Researcher: This site asks a binder to cover exposed aromatic rings while also accommodating the polar side chains and backbone groups of the loops around them. It belongs to an ATP-binding cassette domain-containing protein from Actinomycetes.

The target sequence is: MQVIFEGVGHRFPSGPWLFRGLTKTLTPGEVYALVGPSGSGKSTLLSLIAGWVEPAEGEIRISGEGRTSWVFQNPHGTAHRSALDHVVLPLLSRGLTRSEAEEEALGILSTFTLADVAHQPFSSLSGGEAQRLMLARAVASEPALFLIDEPTAQLDLHTRQEVNAAIARLANMKTIVVVATHDQETRDMCTSVLDLRHYQDLDERRAPSQSSTSVLPNSPTRGLEGGA

The starting design, an 87-residue minibinder, is: MDKGMKKILKQLGKEFGEGAEKLAEKLYKNKKITSEEALKILEEYIKKYNIDESAAKNVLRFVILQRKYRGIDPSELEKLYKERFEQ

Modeller: The binder meets the site with helices 1 and 4. All structures and changes in binding here come from computation, not measurement.

Researcher: The first mutant combines E15H and N58H. Binder Glu15, in helix 1, touches target Phe72, hydrogen-bonds to His76 and forms a salt bridge with Arg137. Binder Asn58, in helix 4, lies against target Phe72 and hydrogen-bonds to the side chain and backbone of Asn74. What happens?

Modeller: Predicted binding is weaker than for the start, which remains the incumbent, our best design so far. The mutant has no reliable pose. Histidine rings may fit these polar contacts poorly, but the two effects cannot be separated.

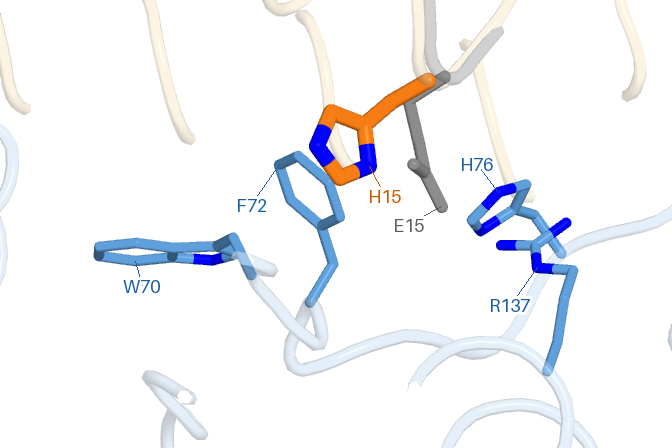
E15H is overlaid on the earlier pose, with the old side chain gray, the new one orange, and target Trp70, Phe72, His76 and Arg137 blue. Each close-up shows one of several predicted models, with close polar atoms joined by dashes; only those that persist from model to model count as bonds in the text.

Researcher: What about N50E? Binder Asn50 sits in a loop and makes no lasting contact with the target.

Modeller: Predicted binding is essentially unchanged, so the mutation is not kept. The glutamate finds no steady partner either, which probably explains why its charge matters little.

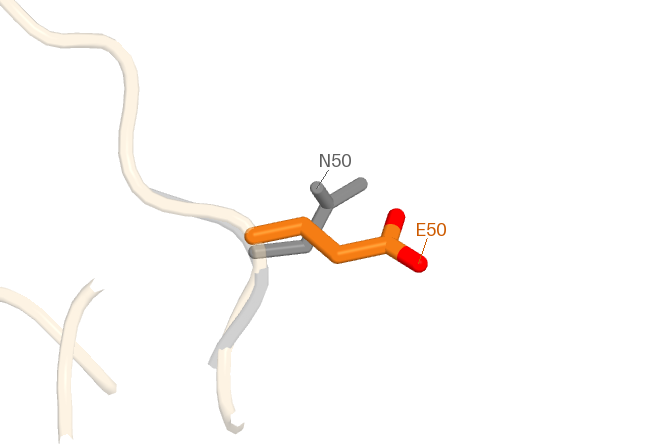
N50E is shown with no target residue near enough to draw.

Researcher: Suppose E15H is paired with F16N. Binder Phe16, like its helix 1 neighbour Glu15, rests against target Phe72 and His76.

Modeller: This pair weakens predicted binding, and no dependable pose emerges. Asparagine may be too short to cover those rings, but E15H is common to both double mutants and could account for the loss itself.

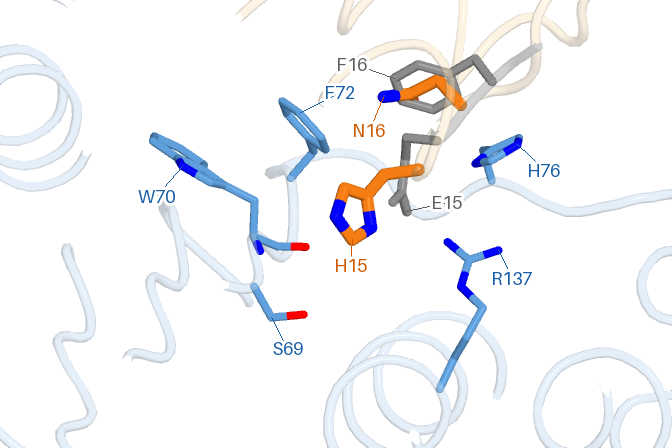
E15H and F16N are shown with target Ser69, Trp70, Phe72, His76 and Arg137.

Researcher: Also in helix 1, binder Leu12 contacts target Phe72. How does L12E fare?

Modeller: Binding is predicted to be weaker. The mutant cannot be placed with confidence, but burying a carboxylate against an aromatic ring would probably cost it water without supplying a polar partner.

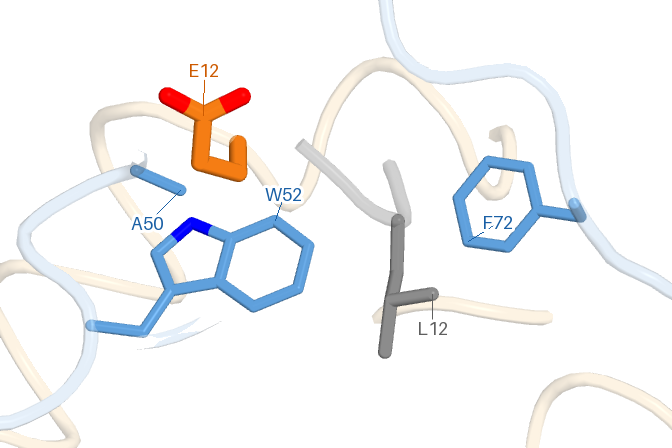
L12E is overlaid on the earlier pose beside target Ala50, Trp52 and Phe72.

Researcher: And I8L? Binder Ile8, a turn earlier, leans on target Trp52.

Modeller: Predicted binding weakens, with no trustworthy pose to inspect. Leucine is similarly hydrophobic but branches farther from the backbone, so its bulk may sit awkwardly beside the indole.

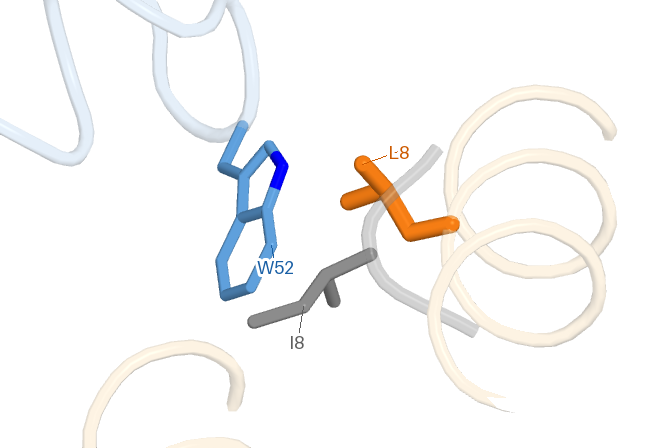
I8L is shown beside target Trp52.

Researcher: In helix 4, binder Lys68 lies against target Phe12. What does K68I do?

Modeller: It gives weaker predicted binding, and the start is still the incumbent. The new contacts are uncertain. Isoleucine branches right next to the backbone and may be unable to reach along the ring as lysine's flexible chain does.

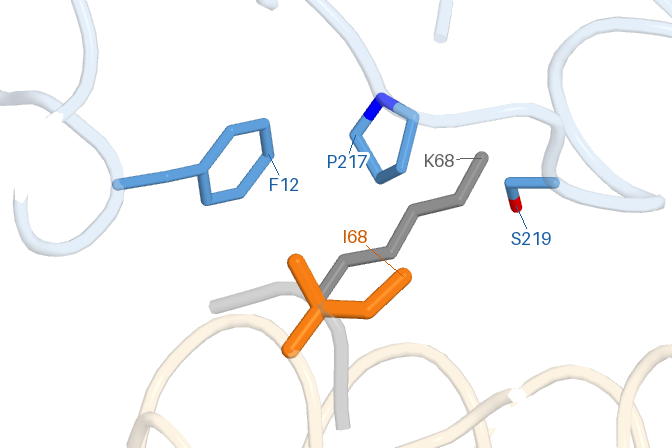
K68I is shown with target Phe12, Pro217 and Ser219.

Researcher: I8A changes the binder isoleucine that touches target Trp52 again. What is the result?

Modeller: Predicted binding is far stronger, and this mutant becomes the incumbent. Ala8 still touches target Trp52, and binder Lys7 gains a hydrogen bond to the backbone of target Ala50, although binder Phe62 loses contact with target Trp70 and Phe72. Taken with I8L, this suggests that space is tight and a methyl group lets helix 1 settle more comfortably.

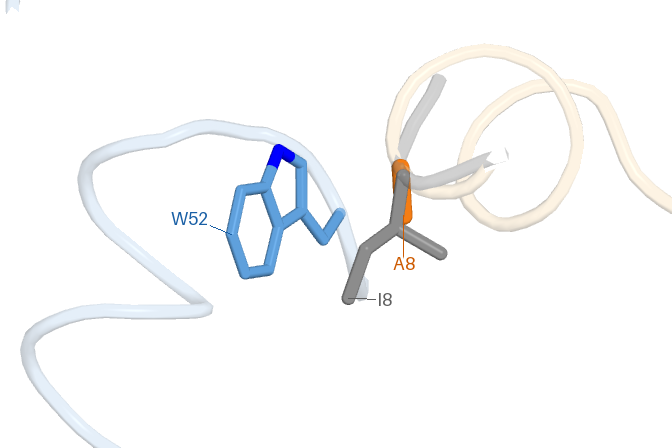
I8A is shown beside target Trp52.

Researcher: With Ala8 carried forward, consider E78F. Binder Glu78, in helix 5, only grazes target Leu224.

Modeller: Predicted binding stays about level, so the incumbent stands. Phe78 makes no steady contact, and the pose shifts. Binder Ser54 and Gln66 gain hydrogen bonds to the target's Asn74 backbone and Ser47, while binder Lys7 and Tyr69 lose theirs to the backbone at target Ala50 and Ser43. Gains and losses may roughly cancel.

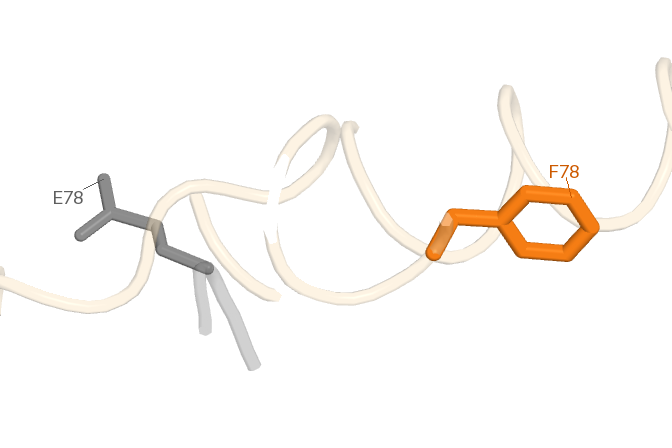
E78F is shown with the old binder overlaid on the new pose and no target residue near enough to draw.

Researcher: What about N58L with R61F, both in helix 4? Binder Asn58 hydrogen-bonds to target Asn74. Binder Arg61 forms a salt bridge with target Asp149 and touches Leu224, bonding to its backbone.

Modeller: Together they make predicted binding weaker. In a shifted pose, Leu58 meets target Phe72 and His76, and Phe61 meets target Ala228. Binder Leu12 and Glu15 also come away from target Phe72. The new nonpolar contacts apparently fail to repay the lost polar ones, though this pair alone cannot apportion the cost.

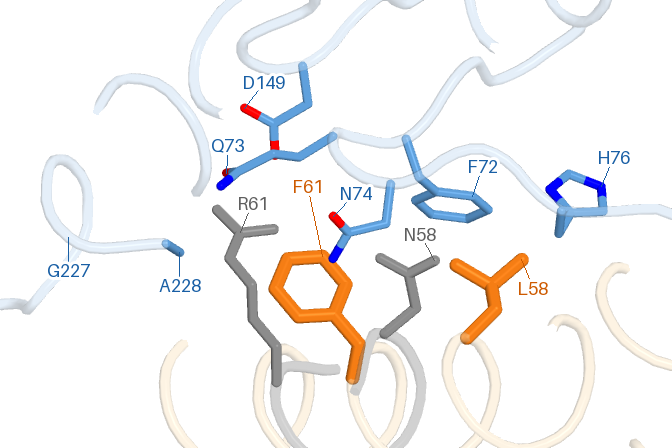
R61F and N58L are shown with target residues including Phe72, Asn74, His76, Asp149 and Ala228.

Researcher: Binder Arg70, farther along helix 4, hydrogen-bonds to the backbone of target Trp52. How does R70Y compare?

Modeller: Its predicted binding is weaker than the incumbent's. Tyrosine merely brushes target Pro13 and Trp52, and the hydrogen bond is gone. A rigid ring probably cannot deliver a donor to the spot that arginine reaches.

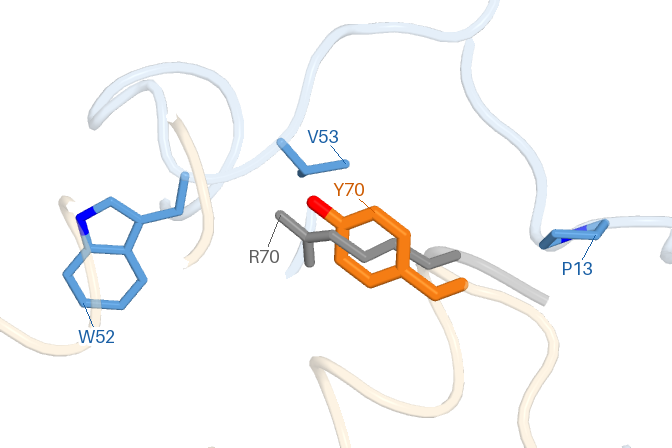
R70Y is shown with target Pro13, Trp52 and Val53.

Researcher: And N58L alone, replacing the binder amide that bonds to target Asn74?

Modeller: Predicted binding comes out weaker. Leucine lies against target Phe72 and Asn74, but its side chain cannot hydrogen-bond. Binder Lys7 and Glu15 also lose their bonds to target Ala50 and His76. This part of the target loop seems to need a polar partner as well as cover.

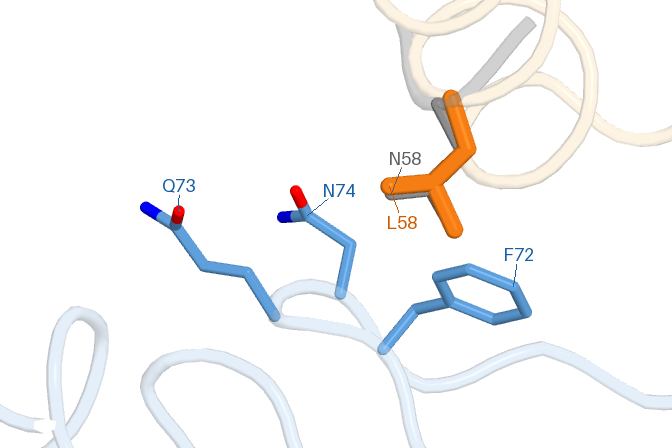
N58L is shown with target Phe72, Gln73 and Asn74.

Researcher: E86S alters a loop residue near the binder's C terminus, with no persistent target contact. Does it matter?

Modeller: There is no appreciable change in predicted binding, and Glu86 stays. Serine makes no persistent contact either, so the position probably contributes little.

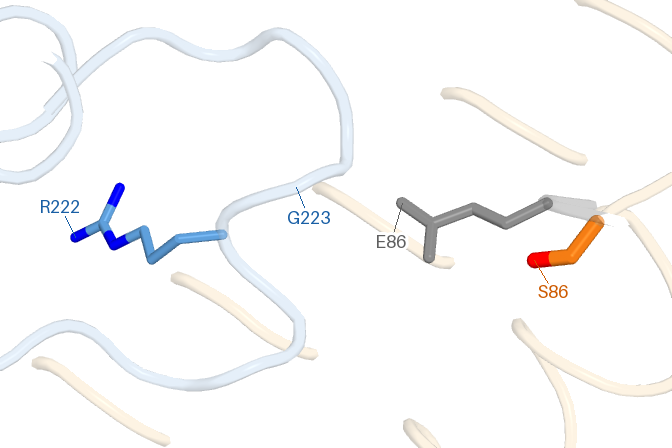
E86S is shown with target Arg222 and Gly223.

Researcher: R70Q puts an amide in place of the binder arginine that bonds to the backbone of target Trp52. What follows?

Modeller: Weaker binding is predicted. Glutamine only skims target Pro13. It can donate hydrogen bonds, but it is shorter and uncharged, so both replacements here point to a need for arginine's reach and perhaps its charge.

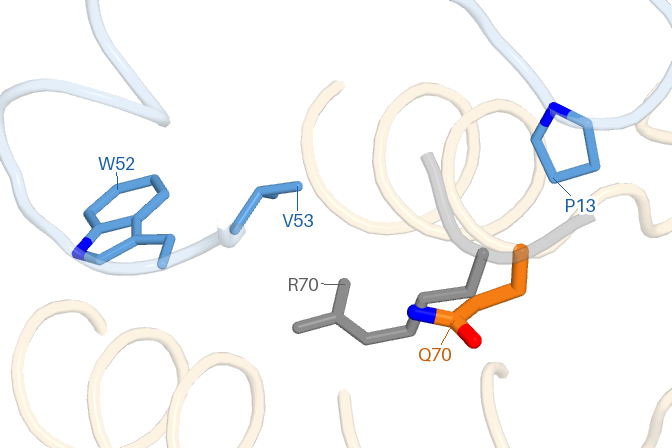
R70Q is shown with target Pro13, Trp52 and Val53.

Researcher: Binder Ser54, early in helix 4, hydrogen-bonds to the backbone of target Pro75. What does S54E do?

Modeller: Predicted binding is far weaker, and the pose is unresolved. Serine sits close to the target loop, so a longer, charged side chain probably crowds it and may face backbone oxygens unfavorably.

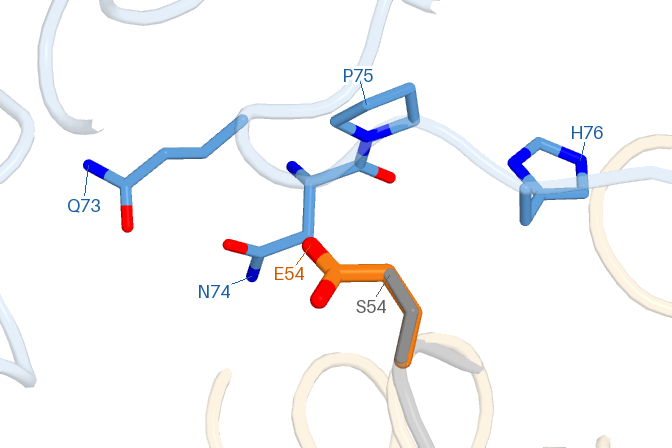
S54E is overlaid on the earlier pose beside target Gln73, Asn74, Pro75 and His76.

Researcher: And S54G, at the same binder serine that bonds to target Pro75?

Modeller: That makes predicted binding much stronger, and Gly54 joins Ala8 in the incumbent. Glycine itself only lightly touches target Asn74, Pro75 and His76. However, binder Asp52 and Ala55 now rest on target His76, and binder Gln11 reaches target Trp70, while binder Leu12 leaves target Phe72. Removing the side chain seems to let its neighbours approach, outweighing the lost hydrogen bond.

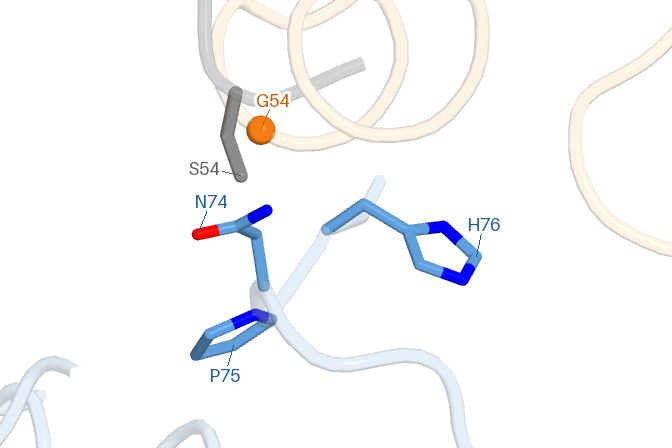
S54G is shown with target Asn74, Pro75 and His76.

Researcher: Next door, binder Ala55 now touches target His76. How does A55I fare?

Modeller: It leaves predicted binding much weaker. Isoleucine still touches target His76, but binder Glu15 loses both its packing and its hydrogen bond there. Binder Gln11 trades contact with target Trp70 for a bond to Trp52, and binder Leu12 regains target Phe72. The added bulk may prop the binder away from the loop.

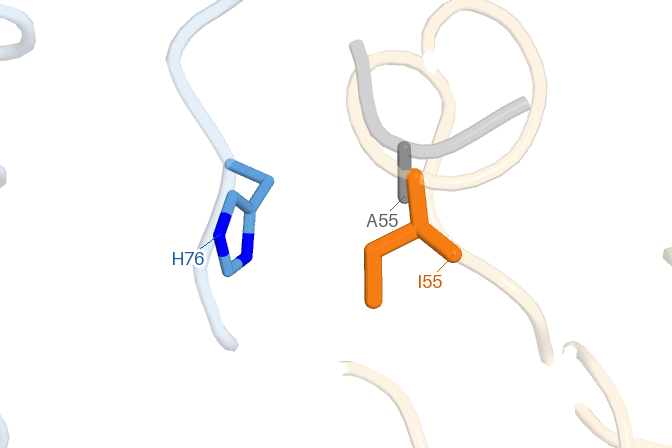
A55I is shown beside target His76.

Researcher: What about E15S? In the incumbent, binder Glu15 contacts target Phe72 and His76, with a hydrogen bond to His76 and a salt bridge to Arg137.

Modeller: Predicted binding is much the same, so Glu15 is retained. Serine still touches target Phe72 and has a backbone-mediated hydrogen bond with His76. Binder Arg61 gains a bond to target Gln73, while binder Lys57 loses one to target Gln154. The salt bridge appears dispensable here, so any harm from histidine earlier may have come from its shape.

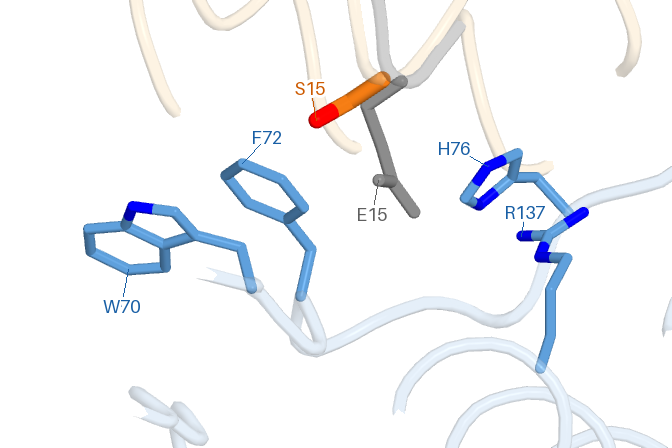
E15S is shown with target Trp70, Phe72, His76 and Arg137.

Researcher: Consider F16Q with K68L. Binder Phe16 lies against target Phe72 and His76, and binder Lys68 against target Phe12.

Modeller: Predicted binding is stronger, and both mutations enter the incumbent. Gln16 keeps both ring contacts, while Leu68 touches target Phe12 and Val215. Binder Gln11 and Glu15 gain hydrogen bonds to the backbone of the target strand at Thr68 and Trp70, as bonds to target Ala50 and His76 disappear. Leucine may fit the nonpolar patch better than isoleucine, and glutamine may reach where asparagine cannot, but neither mutation can be credited alone.

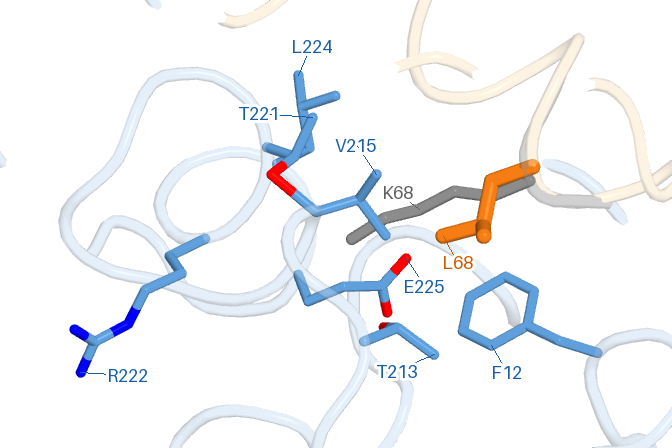
K68L is shown with target residues including Phe12, Val215, Thr221 and Leu224.

Researcher: Which design is best overall?

Modeller: The one carrying I8A, F16Q, S54G and K68L. Its predicted binding is far stronger than the start's, and its interface is modelled with confidence.

Its sequence is: MDKGMKKALKQLGKEQGEGAEKLAEKLYKNKKITSEEALKILEEYIKKYNIDEGAAKNVLRFVILQRLYRGIDPSELEKLYKERFEQ

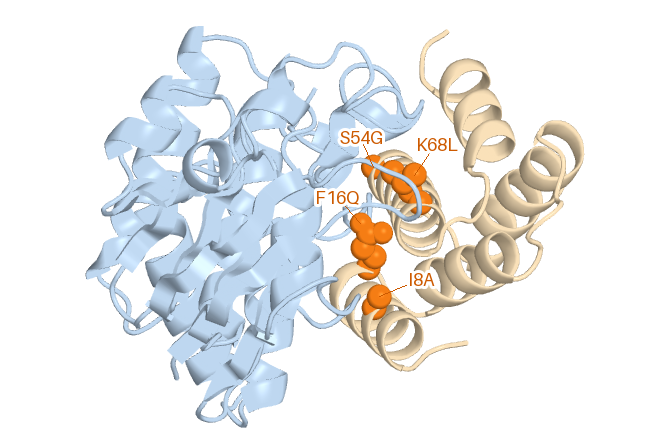
The final complex is shown with the target pale blue, the binder pale orange, and side chains that differ from the start as orange spheres.

Researcher: So what does this target want from a binder?

Modeller: The predictions favor small residues where the helices approach most closely: binder Ala8 against target Trp52, and binder Gly54 and Ala55 beside the target loop from Asn74 to His76. They also favor keeping particular hydrogen bonds, from binder Asn58 to target Asn74 and from binder Arg70 to the backbone of target Trp52.

Nonpolar cover comes from binder Leu12 on target Phe72, and from binder Leu68 and Tyr69 on target Phe12, although Tyr69 is never varied and Leu68 is supported only together with Gln16. Binder position 15 accepts glutamate or serine, and the mutations at 50, 78 and 86 make little difference. The predictions argue against bulk at 8, 54 or 55, negative charge at 12, isoleucine at 68, and replacements that give up the hydrogen bonds at 58 or 70.